Editing a minibinder against a cyanobacterial monooxygenase

A phenylalanine juts from a helix of the target, an antibiotic biosynthesis monooxygenase from Cyanophyceae, offering a hydrophobic foothold beside the edge of a strand. A 73-residue minibinder is modelled against this site.

Target sequence: MPEKLTLIGRLQAKPGKENALRNALIKLVPLSRAEAGCINYDLHEVLDTPGLFLLYENWTDRAALDLHFSLPHSQEFASITLDLLAEPLQVIAMRKITPPVSLNH

Starting binder sequence: MKDNDVEIELIPFPVKGKRIILAIVTRGNTLYLLPYRVIEKDGEKYIVAHKTPKEFSEETRRRVLDEVRRAIQ

A model of the two together, with the target as the first chain:
């Protein structure tokens, strides 16, 4: 089986662009979640750091992530990131090393 | 880190009213999404971009820019 990908995406808004970035990311979430290869796509704003956002994502495999980057909603977002981000979007791949949470407690 | 372990993919996005090339640079387990906006002024093509990440070697920086410049010609 292809390996599941677990990712953290880090996005820092330019000064004055914090709300614009927030709104663009909020629009992106439901569109990304609708992709068949998206397991989860969760947007967080970092407390006490204005304009810093983290995306916690799981994708079924690398092909699903590649498809995600190619889809229209991803292209639309990419088209505005030079205007909104202070620095390039950085995505760190990682692996969960603890078991899933049990719901029978 | 050896630059042979760095992968560069270019995705040209024909966005309305803009020309963007997205460079996806994979370095180890980190993907860097680098948008390059192409503008034309007085018949010349220029790129607008963020600074490349500090952890990129000079060779990696050059490889990315060379790929992008080739793609816009």

That phenylalanine, target F69, meets binder I24, L31 and L33. The backbones of binder N29, L31 and L33 hydrogen-bond with those of target A93, V91 and L89, pairing the two chains as in a beta sheet. All structures and outcomes here are computed predictions, untested at the bench. Each mutant is compared with the parent sequence, meaning the best design so far.

1. Problem: What does P35I/H50L do? Binder P35 rests on target L82, while binder H50 touches L82, E87 and P88 and hydrogen-bonds to the L85 backbone. Solution: The mutant ranks far worse and is dropped. No reliable bound arrangement emerges, so contacts cannot explain the result. Proline may help shape the binder's strand, but neither edit can be blamed alone.

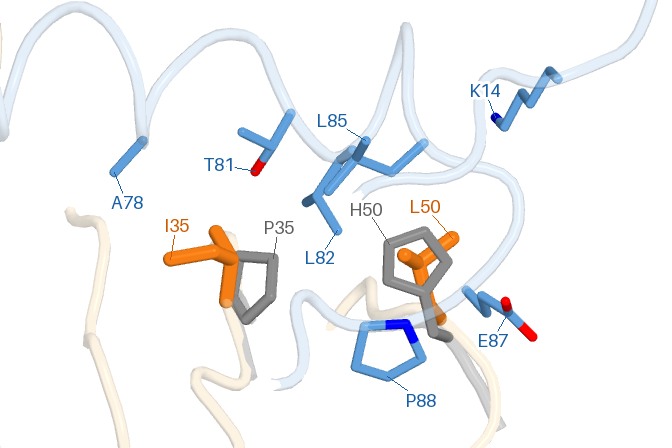
P35I and H50L near target L82, L85, E87 and P88, with old side chains gray, new ones orange and target residues blue. Dashes in these pictures mark polar contacts in a single prediction; the text follows the consensus of the predictions, so the two can differ.

2. Problem: How does I20Y/K51P fare? Binder I20, on the second strand, lies against target S79, and loop residue K51 grazes target P88. Solution: Predicted binding is much stronger, and this becomes the parent sequence. Both positions keep their partners, while binder R37 loses its packing against target L82. The contacts give no clear explanation, though tyrosine may cover more surface or proline may stiffen the loop.

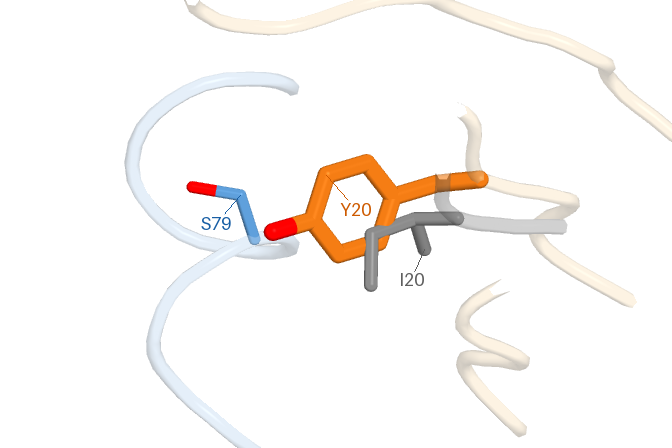
I20Y beside target S79.

3. Problem: What follows from E9K? Binder E9, on the first strand, sits near target D66, which is also negative. Solution: The edit is expected to enhance affinity and is carried forward. K9 forms a salt bridge with D66, and binder I11 and T30 settle against target F69 and Q90, respectively. Turning repulsion into attraction is the likely reason.

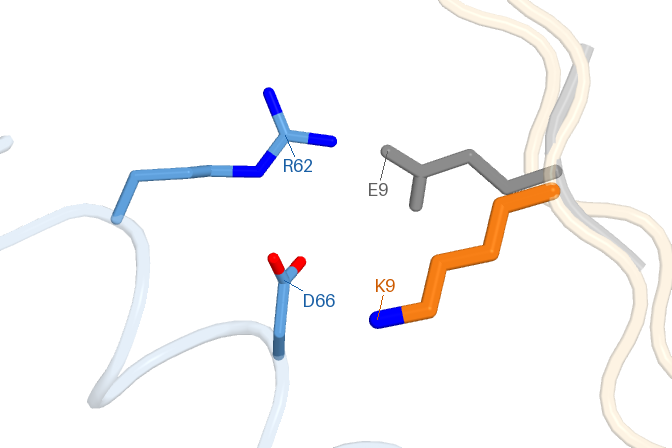
E9K with target R62 and D66.

4. Problem: What is the effect of R37N? In the current parent sequence, binder R37 on the third strand again leans on target L82. Solution: The edit is predicted to diminish binding, so arginine stays. N37 only brushes L82, and binder F13 loses contact with target A78. Asparagine is probably too short, and it lacks the charge that paired with target D83 in the starting design.

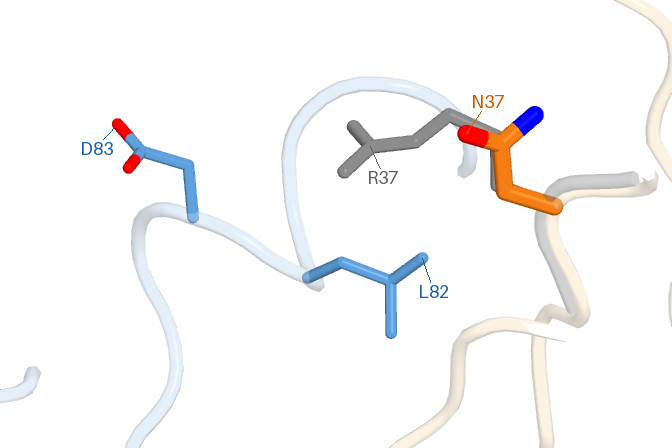
R37N with target L82 and D83.

5. Problem: How does the design respond to I11F/I24D? Both binder isoleucines, on the first and second strands, touch target F69. Solution: The pair is predicted to be strongly deleterious and is discarded. F11 contacts target D66 and F69. D24 forms a salt bridge with target R62 but lies near negative D66. Binder K16 pairs with target E76, binder K9 approaches positive R62, and binder L31 leaves F69. A charge in this hydrophobic patch is a plausible cause, although F11 may contribute.

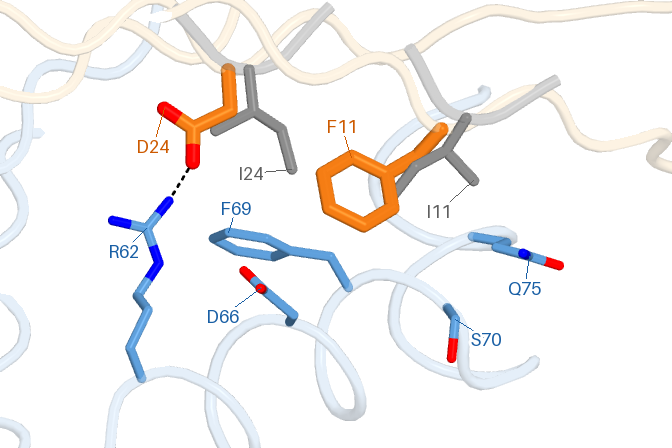
I11F and I24D among target R62, D66 and F69.

6. Problem: What comes of Y20T/H50Y? Binder Y20 touches target S79, and binder H50 sits among L82, L85, E87 and P88, bonded to the L85 backbone. Solution: The mutant ranks worse, leaving the parent sequence in place. T20 still meets S79, and Y50 keeps the histidine's contacts while adding a hydrogen bond to the target T81 backbone. Among other shifts, binder V15 leaves S79 and binder T30 leaves Q90. Losing the ring at position 20 may outweigh the gains, but the edits are not separated.

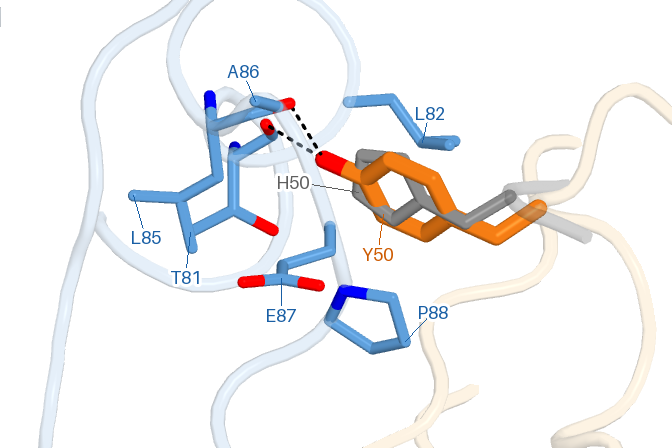
H50Y with target T81, L82, L85, E87 and P88.

7. Problem: What does N29L change? Binder N29, in a loop, shares a backbone hydrogen bond with target A93. Solution: The edit is expected to reduce affinity and is not kept. The bond survives, so the contacts leave the result unexplained. Perhaps this turn prefers a small polar residue to a bulky hydrophobic one.

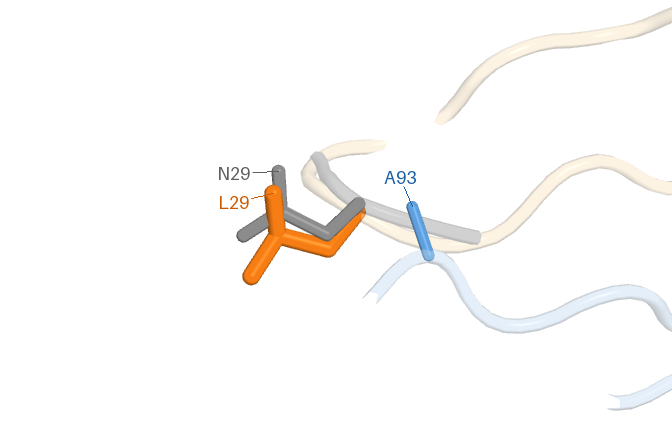
N29L next to target A93.

8. Problem: Where does Y32W/H50L rank? Binder Y32, on the pairing strand, lies against target Q90, while binder H50 touches L82, L85, E87 and P88 and bonds to the L85 backbone. Solution: The pair is predicted to boost binding and joins the parent sequence. W32 stays on Q90. L50 gives up the hydrogen bond and E87 but retains L82, L85 and P88. Binder Y20 gains L82, and binder L31 loses F69. Leucine may suit its nonpolar neighbours, or tryptophan may cover Q90 better. Since H50L is tolerated here, P35I becomes the likelier culprit in the first mutant.

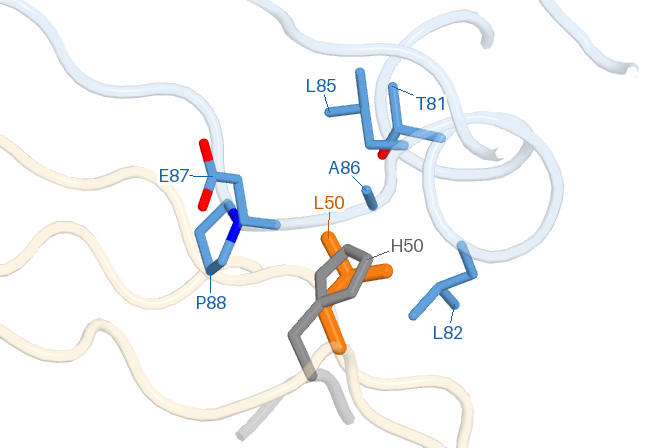
H50L with target L82, L85, E87 and P88.

9. Problem: What happens with K45N/I72V? Neither binder K45, on the fourth strand, nor I72, in the helix, touches the target consistently. Solution: The pair is predicted to be neutral, and the parent sequence stands. Both new residues remain off the interface, which probably explains why. Binder R37 loses its contacts with target L82 and D83 at no evident cost.

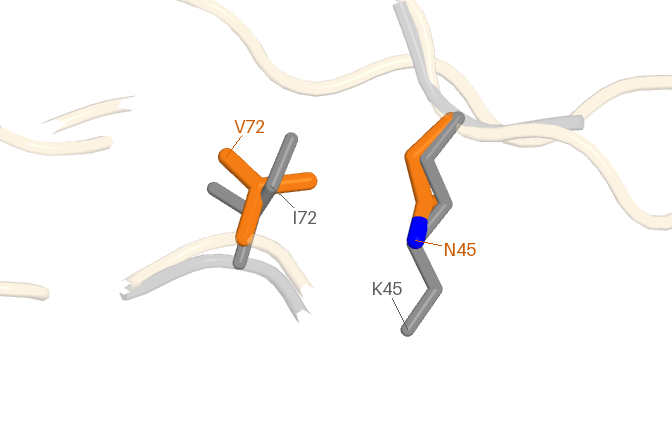
K45N and I72V, with no target residue close enough to draw.

10. Problem: How does N29S/K45N compare? Binder N29 rests against target A93 and bonds to its backbone, whereas K45 has no lasting partner on the target. Solution: It ranks about the same and is not adopted. S29 keeps the backbone bond without the packing, N45 stays clear, and binder R37 again releases target L82 and D83. Serine, small and polar, seems an adequate substitute in this turn.

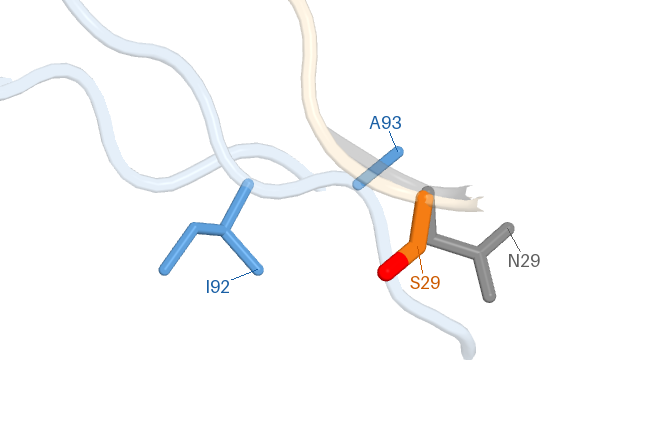
N29S near target I92 and A93.

11. Problem: What does K41R do? Binder K41, far along the third strand, makes no persistent contact with the target. Solution: Predicted binding is essentially unchanged, and lysine stays. R41 finds no partner either, so exchanging one positive side chain for another here probably matters little.

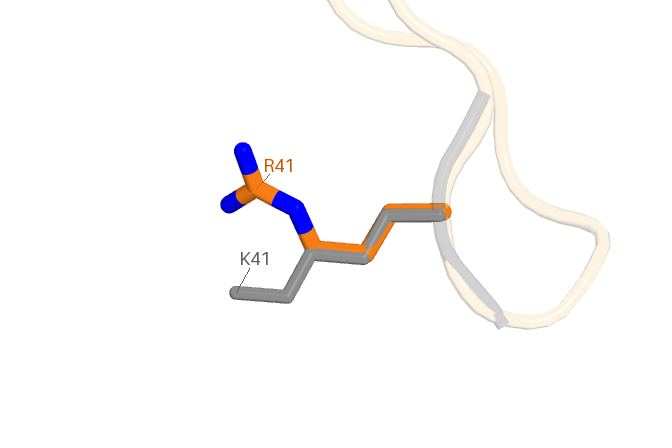
K41R, with no target residue within drawing range.

12. Problem: What is the result of A49P/E55S? These binder loop residues skim target L82 and Q90, respectively. Solution: Predicted binding is weaker, and the edits are set aside. Both light contacts disappear. Binder L50 loses target L85 and binder R37 loses L82 and D83, although binder K16 and P35 gain target E76 and A78. Proline may distort the loop that positions L50, but E55S could also be responsible.

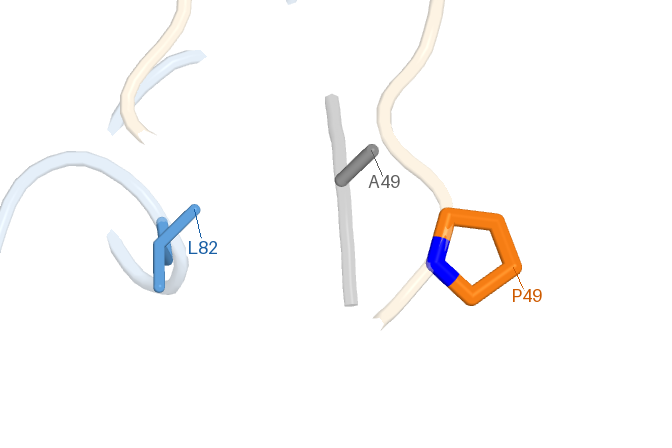
A49P beside target L82.

13. Problem: How does T52P fare? Binder T52 lies in the same loop, without a regular contact on the target. Solution: The edit is predicted to be neutral and is left out. P52 also stays off the target, and the backbone here presumably accommodates a proline.

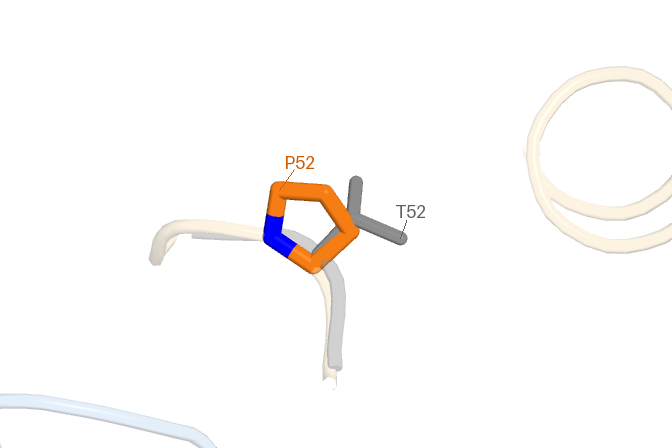
T52P, with no target residue near enough to show.

14. Problem: What follows from I21V/N29S? Binder I21, on the second strand, does not consistently reach the target, while N29 touches target A93 and bonds to its backbone. Solution: The mutant ranks about level with the parent sequence, which is retained. V21 remains outside the interface, and S29 preserves both interactions with A93. These conservative swaps apparently disturb little.

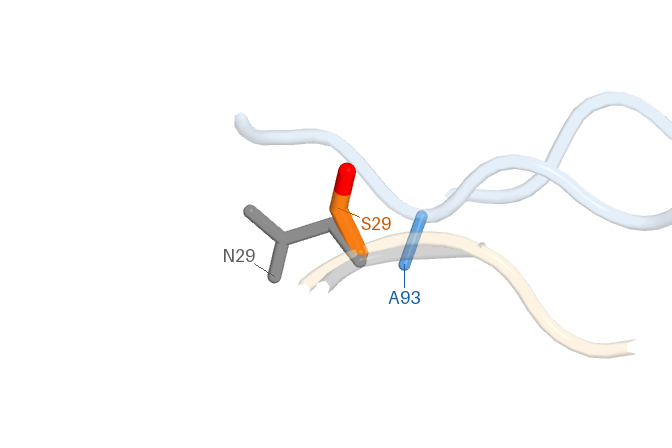
N29S next to target A93.

15. Problem: What is the effect of T30M/P51F? Binder T30, on the pairing strand, contacts target Q90, and binder P51 lightly touches A86 and P88. Solution: The pair is expected to reduce affinity sharply and is rejected. M30 reaches target I92 as well as Q90, F51 still only grazes its neighbours, and binder R37 loses L82 and D83. Neutral mutants share that loss, so it is a poor explanation. Removing proline may loosen the loop, though methionine's role is unresolved.

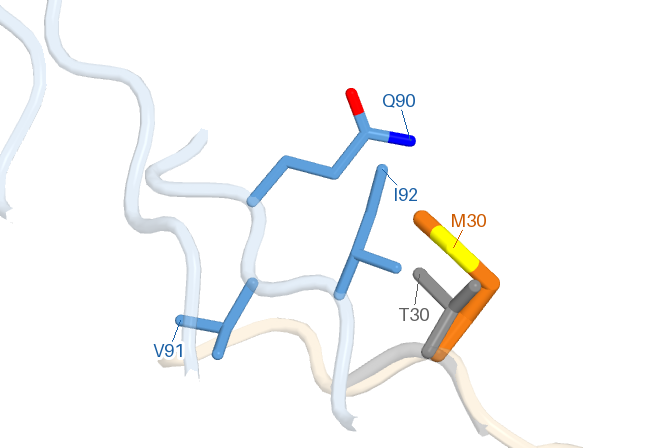
T30M with target Q90, V91 and I92.

16. Problem: What comes of Y20L/N29D? Binder Y20 spans target S79 and L82, and binder N29 rests on and bonds to target A93. Solution: Predicted binding is much weaker, so the parent sequence holds. L20 touches A78 and S79 but misses L82, D29 keeps the A93 contacts, and binder R37 bonds to the S79 backbone. The missing aromatic ring may matter, as may the new negative charge in the turn.

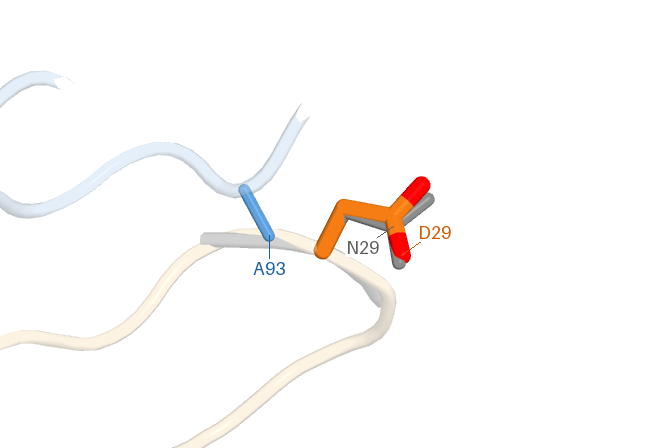
N29D beside target A93.

The best design overall is the eighth mutant, which carries E9K/I20Y/Y32W/H50L/K51P. It ranks far better than the start, and its interface is predicted with confidence.

Final binder sequence: MKDNDVEIKLIPFPVKGKRYILAIVTRGNTLWLLPYRVIEKDGEKYIVALPTPKEFSEETRRRVLDEVRRAIQ

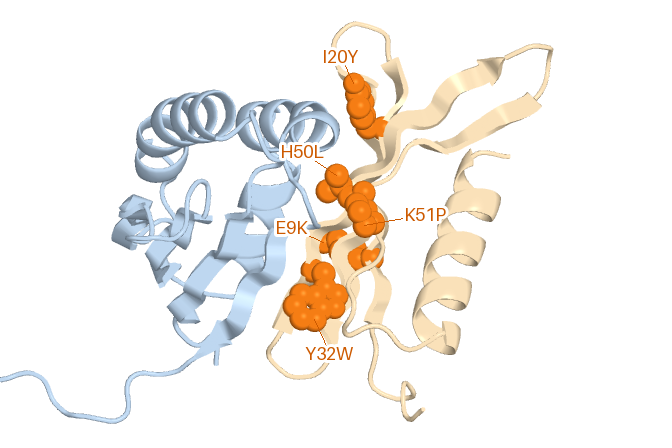
The final complex, with the target pale blue, the binder pale orange and side chains that differ from the start as orange spheres.

What does this target want from a binder? The predictions favor backbone pairing from binder positions 29, 31 and 33 to target A93, V91 and L89, flanked by hydrophobic side chains. Binder I24 and L33 cover target F69, while binder F13 and V15 lie along the helix at Q75, E76 and S79. Binder L34, P35, L50 and P53 gather around target L82, L85 and P88.

Single edits support a positive residue at binder position 9, near target D66, although that salt bridge is not a steady feature of the final model. They also favor long arginine over asparagine at 37 and asparagine over leucine at 29, where serine appears acceptable too. Tyrosine at 20, tryptophan at 32, leucine at 50 and proline at 51 are favored, on evidence from paired edits only.

The predictions argue against a bulky hydrophobic residue at binder position 29 and, more tentatively, against an acid beside target F69, a proline at 49, or replacing binder Y20, P35 or P51. The edits tried away from the interface offer no predicted gain.